Researcher: A cysteine on a strand, with leucines and glutamates nearby, marks this site on UPF0102 protein DDZ84_06340 from unclassified Bacillota.

The target is MQAQDIGRAGEALAREYLASIGYEILECNLRLGRGEIDILACDGEALVVVEVKTRCSAAFGRPEEQLTADKLRTLHRLAARVSAANPGAPVRVDVVAVMADAASGGSLVGAALTHLRGVMV

The starting 70-residue minibinder is DVEEIIDRLFDRLEERYGKDRSRVAEFLRRQKREFIEAMKELGREDIDNEIRLLYGLVRFRLRNLIRRLA

The two are predicted to dock like this:
Amino acid sequence: MQAQDIGRAGEALAREYLASIGYEILECNLRLGRGEIDILACDGEALVVVEVKTRCSAAFGRPEEQLTADKLRTLHRLAARVSAANPGAPVRVDVVAVMADAASGGSLVGAALTHLRGVMV
Amino acid sequence: DVEEIIDRLFDRLEERYGKDRSRVAEFLRRQKREFIEAMKELGREDIDNEIRLLYGLVRFRLRNLIRRLA
């Protein structure tokens, strides 16, 4: 299974998880300039920019440990752009980390999710 | 044609949520006008992604309106 397919499977699991806890998915894989929003969602009256990080092996460390300062600045720049397009609504950045034991048949095997709400720079 | 795409998107919202709901239908007509004006100020590059962003935000506002009317 190629890395693109692993990421796609992780994003599908993240969407299912977010919906299960009451988020509503607005858009996916939204490219804005040089950045991309993996999931744009809402949680109550807040808009949420969600980054999804997926790994299929603990050999590379936990997925959330791949969040560099540059990546966080990019996510917050994207959140600022969303805020400018919809003034008055709270906007935040969330991260969903997906760690799987393996990938098979377009699916992730043994996946565990960690949801980091309101990640700051 | 960008206006035809916008017309279709808003027609779908009005059909699904605005039938027999005059406040929702009026809200959608107002959002459509603002959407069209916003798109006139943008260049042609990245227009598909801007449409997707703005449409997502209209759906967010519509969801909040409907919840308040319930």

Modeller: Every structure and outcome here reflects a computed view of the interface, with nothing measured in a laboratory. Substitutions are in the binder, and each design is compared with the baseline, the best so far.

Researcher: E50 forms a salt bridge with target R81, and L53 rests against target L30 and L32. Is E50->S + L53->A predicted to bind more tightly than the start?

Modeller: No, far less tightly, with no reliable pose. Losing the charge pair, the leucine's bulk or both could be responsible.

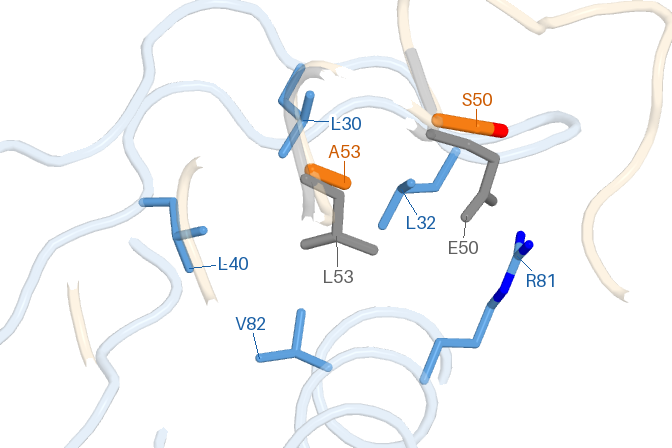
E50->S + L53->A near target L30, L32 and R81, with old side chains gray, new ones orange and target residues blue. Dashes in these pictures mark polar contacts in a single prediction; the text follows the consensus of the predictions, so the two can differ.

Researcher: F60 sits among target C42, E45, L47, N86 and A89, while R67 grazes target G44. Is F60->K + R67->Q expected to enhance or reduce affinity?

Modeller: To reduce it greatly. The binder's placement becomes uncertain, perhaps because charged lysine suits this partly nonpolar pocket poorly, though neither substitution is isolated.

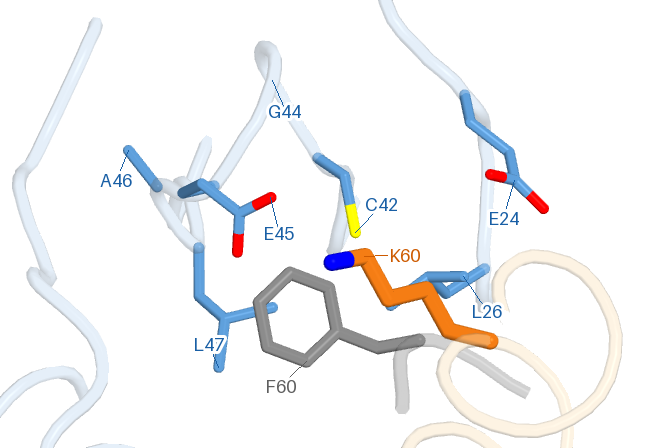
F60->K near target C42, E45 and L47.

Researcher: N49 touches target L30 and R31. R52 meets target L30, pairs with E27 and hydrogen-bonds to the C28 and N29 backbone. Does N49->Q + R52->K bind more tightly or more loosely?

Modeller: More tightly in the prediction, so it becomes the baseline. Q49 gains a hydrogen bond to the target's R31 backbone, while K52 keeps the C28 bond without the salt bridge. Glutamine's longer reach may help, but the credit cannot be divided.

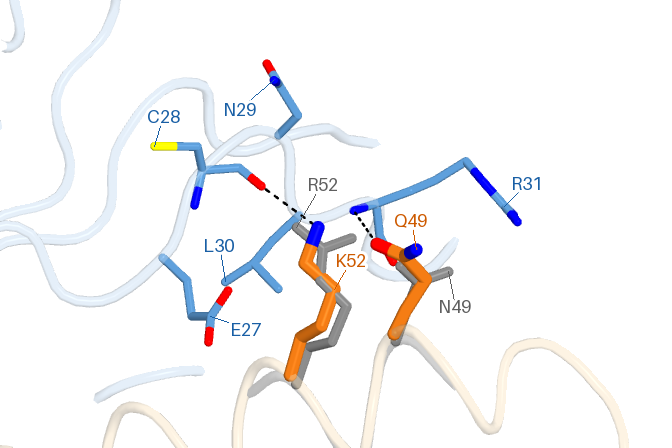
N49->Q + R52->K along target E27 to R31.

Researcher: M39, in binder helix 2, has no lasting target contact. With M39->I, would the binder be poorer?

Modeller: No, it is predicted to be better, and I39 stays. It makes no lasting contact either, so contacts leave the gain unexplained.

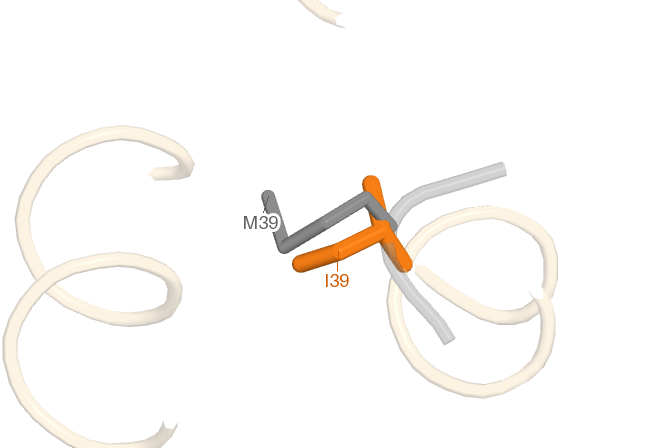
M39->I, with no target residue close enough to draw.

Researcher: F60 now also touches target L26. Does F60->I bind more tightly than the baseline?

Modeller: No, predicted binding is far weaker, without a dependable pose. Isoleucine is hydrophobic too, so the pocket probably needs the ring's size and shape.

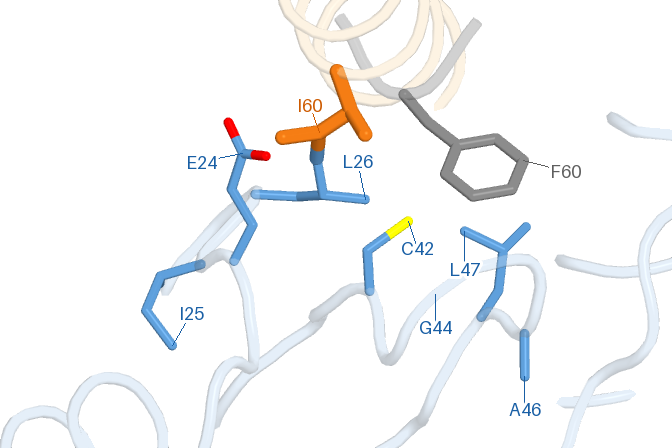
F60->I near target L26, C42 and L47.

Researcher: R59 lies against target L26 and hydrogen-bonds to the I25 and L26 backbone. Is R59->I expected to raise or lower affinity?

Modeller: To lower it sharply. No clear pose emerges, plausibly because isoleucine's side chain cannot donate hydrogen bonds to that backbone.

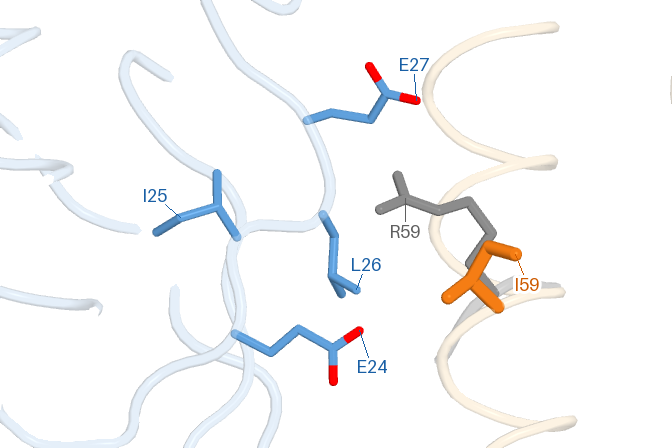
R59->I beside target I25, L26 and E27.

Researcher: D46, in a binder loop, pairs with target R31, and L53 meets target L30 and L32. Is D46->E + L53->F modelled as tighter or looser?

Modeller: Much looser, with its placement unresolved. The ring may crowd the leucines, or the longer acid may pair poorly.

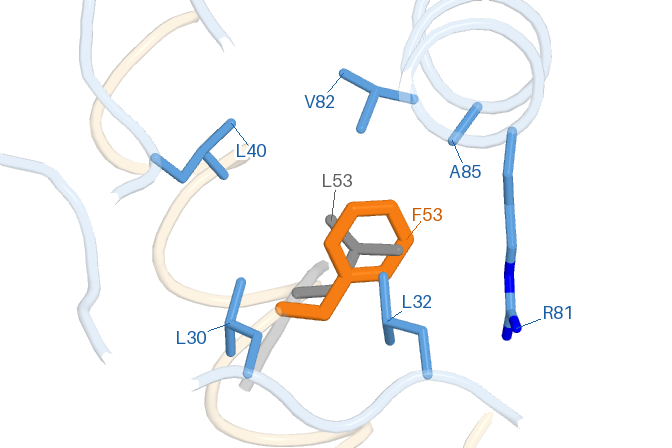
L53->F near target L30, L32 and L40.

Researcher: L54 has no consistent target contact, while L57 nestles against target L47, A85 and N86. Would L54->F + L57->A make a poorer binder?

Modeller: Yes, a far poorer one by prediction, lacking a reliable pose. Alanine probably leaves a gap, though F54 may also interfere.

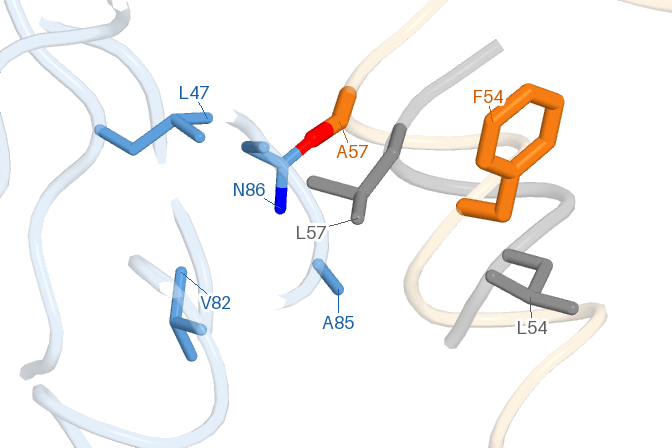
L54->F + L57->A with target L47, A85 and N86.

Researcher: Near L57 on that patch, R61 hydrogen-bonds to target N86 and the A85 backbone. Does L57->F + R61->K bind more tightly?

Modeller: No, it is predicted to bind less tightly. F57 trades target L47 for L40 and V82, and K61 only brushes A85 and N86. The shifted packing or the missing hydrogen bonds could explain it.

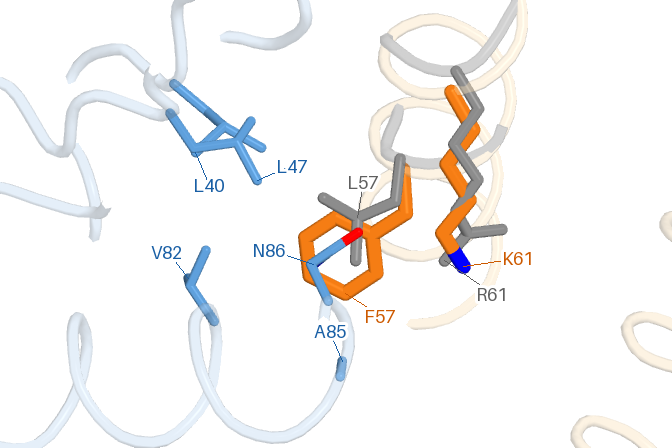
L57->F + R61->K near target L40, V82, A85 and N86.

Researcher: K52 contacts target E27, L30 and the C28 backbone. R63 pairs with target E24, touches C42 and bonds to the G44 backbone. Should K52->H + R63->H enhance or reduce affinity?

Modeller: A large reduction is expected, and the pose is uncertain. Histidine, shorter and mostly neutral, may fail to maintain the polar contacts.

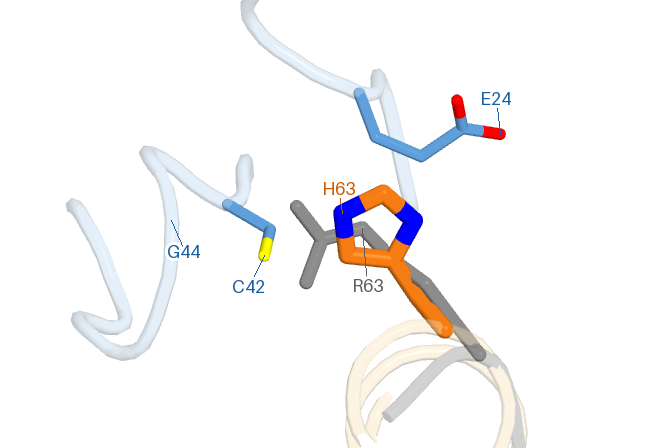
R63->H near target E24, C42 and G44.

Researcher: Binder L42 has no stable target contact, R59 bonds to the target's I25 and L26 backbone, and N64 skims target G44. Does L42->S + R59->K + N64->L tighten or loosen binding?

Modeller: It tightens predicted binding, and all three carry forward. K59 keeps the L26 bond and adds a salt bridge to target E27, while L64 leans on target E45. Binder R67 takes over the G44 backbone bond from R63. Any of these might contribute.

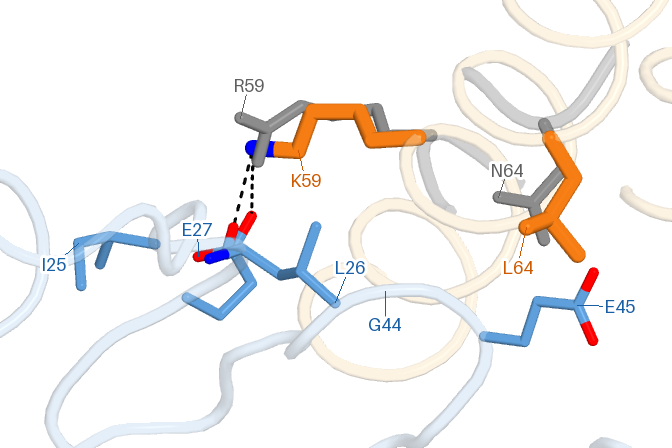
R59->K + N64->L near target L26, E27, G44 and E45.

Researcher: R61 bonds to target A85 and N86, and R67 now to target G44. Suppose R61->Y + R67->Y is present. Is the binder poorer?

Modeller: Yes, much poorer as modelled, with no settled placement. Rigid tyrosines probably cannot reproduce the bonds that flexible arginines make.

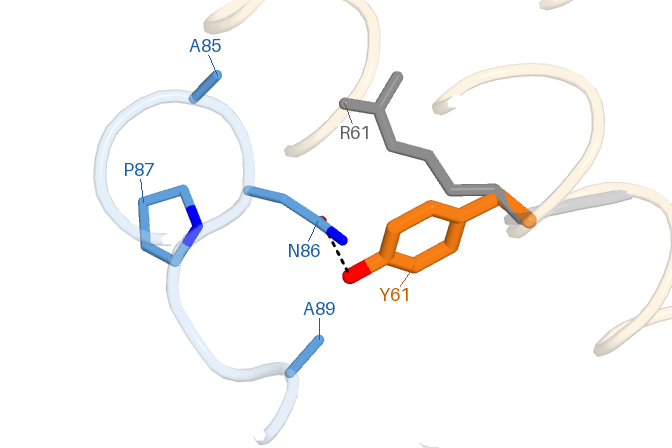
R61->Y near target A85, N86 and P87.

Researcher: K52 bonds to the target's C28 and N29 backbone, and F60 fills the pocket by target C42. Does K52->I + F60->T bind more tightly?

Modeller: No, computed binding is far weaker, and no trustworthy pose remains. That fits the other losses of the ring, although removing lysine's amine may matter too.

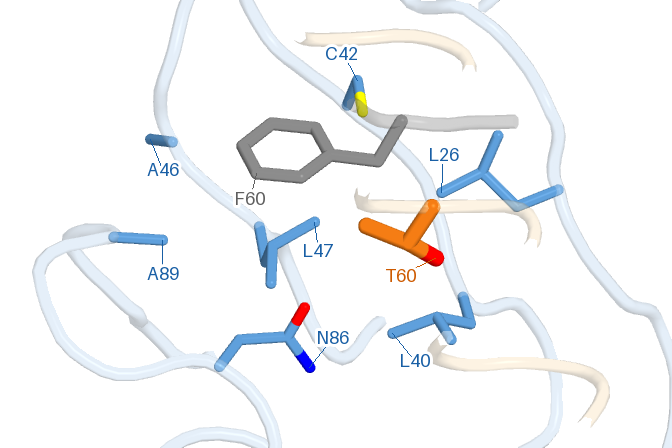
F60->T near target L26, C42, L47 and A89.

Researcher: L64 rests on target E45. Is L64->F expected to strengthen or weaken affinity?

Modeller: To weaken it greatly. F64 still touches E45, but binder F60 loses its packing against target N86, and R67 its packing against target G44. The larger side chain may nudge the helix out of position.

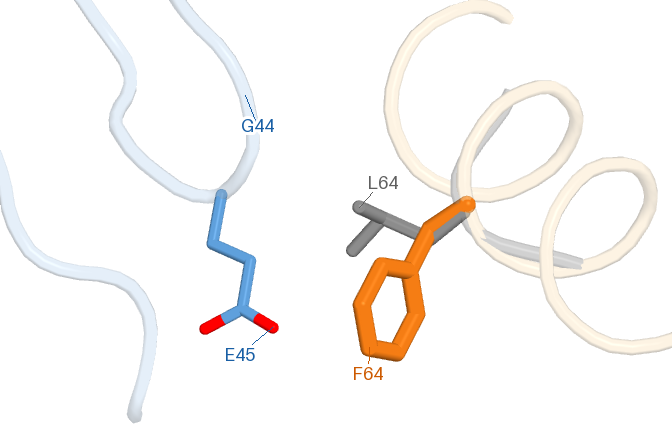
L64->F beside target G44 and E45.

Researcher: F35, in helix 2, lacks persistent target contacts, while R63 touches target C42 and pairs with E24. Does F35->V + R63->H bind more tightly or more loosely?

Modeller: More tightly, according to the prediction, making it the baseline. H63 keeps C42 but loses the salt bridge, and V35 gains no lasting contact, so the improvement has no evident explanation. Histidine is tolerable at 63 here, which casts suspicion on K52->H in the earlier pair.

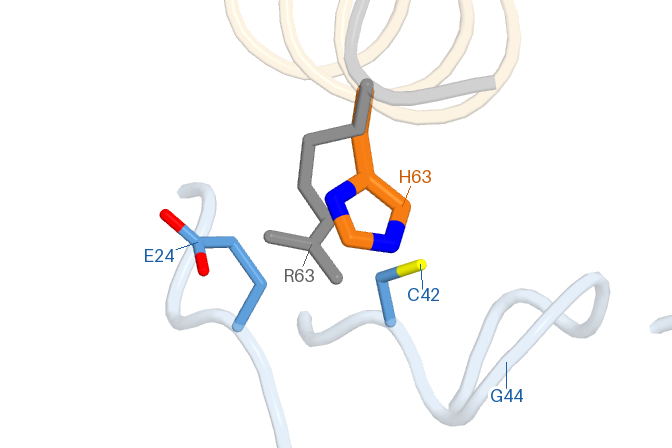
R63->H beside target E24, C42 and G44.

Researcher: Q49 bonds to the target's R31 backbone, L53 meets target L30 and L32, and K59 engages target L26 and E27. Would Q49->F + L53->M + K59->M be poorer?

Modeller: Yes, far poorer in predicted binding, with no dependable placement. Removing hydrogen-bond donors is a plausible cause, as is reshaping position 53.

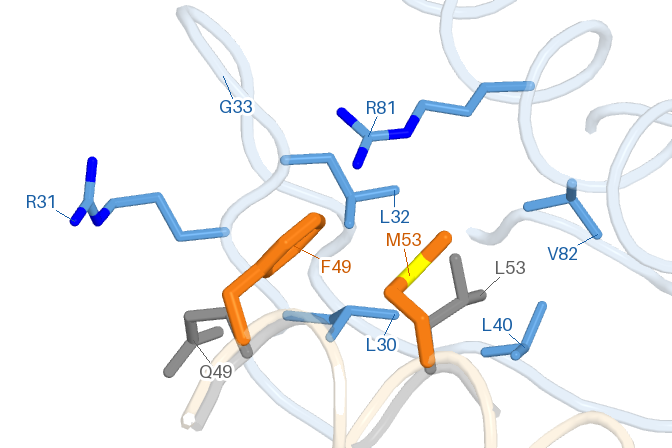
Q49->F + L53->M laid onto the earlier design's pose, near target L30, R31 and L32.

Researcher: L57 contacts target L47, A85 and N86, and R61 bonds to the latter two. Does L57->A + R61->P bind more tightly?

Modeller: No, it is expected to bind far less tightly, and its pose is unresolved. Alanine likely sacrifices packing, while proline cannot donate those bonds and may kink the helix.

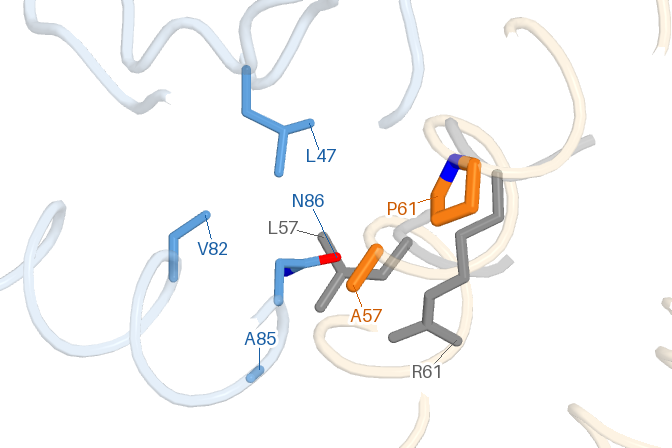
L57->A + R61->P near target L47, A85 and N86.

Researcher: Which design is best overall?

Modeller: The one carrying F35->V + M39->I + L42->S + N49->Q + R52->K + R59->K + R63->H + N64->L. It has a confidently modelled interface and is predicted to bind far better than the start.

Its sequence is DVEEIIDRLFDRLEERYGKDRSRVAEFLRRQKREVIEAIKESGREDIDQEIKLLYGLVKFRLHLLIRRLA

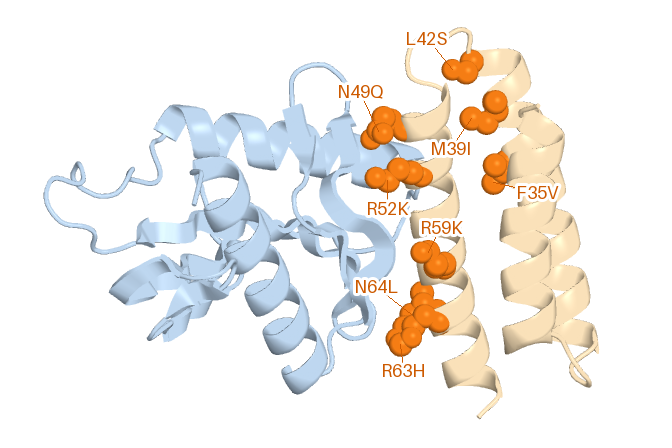
The final complex, with the target pale blue, the binder pale orange and side chains that differ from the start as orange spheres.

Researcher: What does this target want from a binder?

Modeller: The predictions favor a closely fitted hydrophobic face on binder helix 3: leucine at 53 against target L30 and L32, leucine at 57 against target L47 and A85, and phenylalanine at 60 beside target C42. Around it they favor flexible donors that reach the target's backbone, namely Q49, K52, K59, R61 and R67. Leucine suits binder position 64, and 63 can do without its salt bridge. Isoleucine is preferred to methionine at 39, for unclear reasons.

The clearest things to avoid, each seen as a lone substitution, are isoleucine at 59 or 60 and phenylalanine at 64. Resizing the central leucines or replacing the other donors with nonpolar or aromatic residues also looks unfavorable, though that evidence comes only from combined substitutions.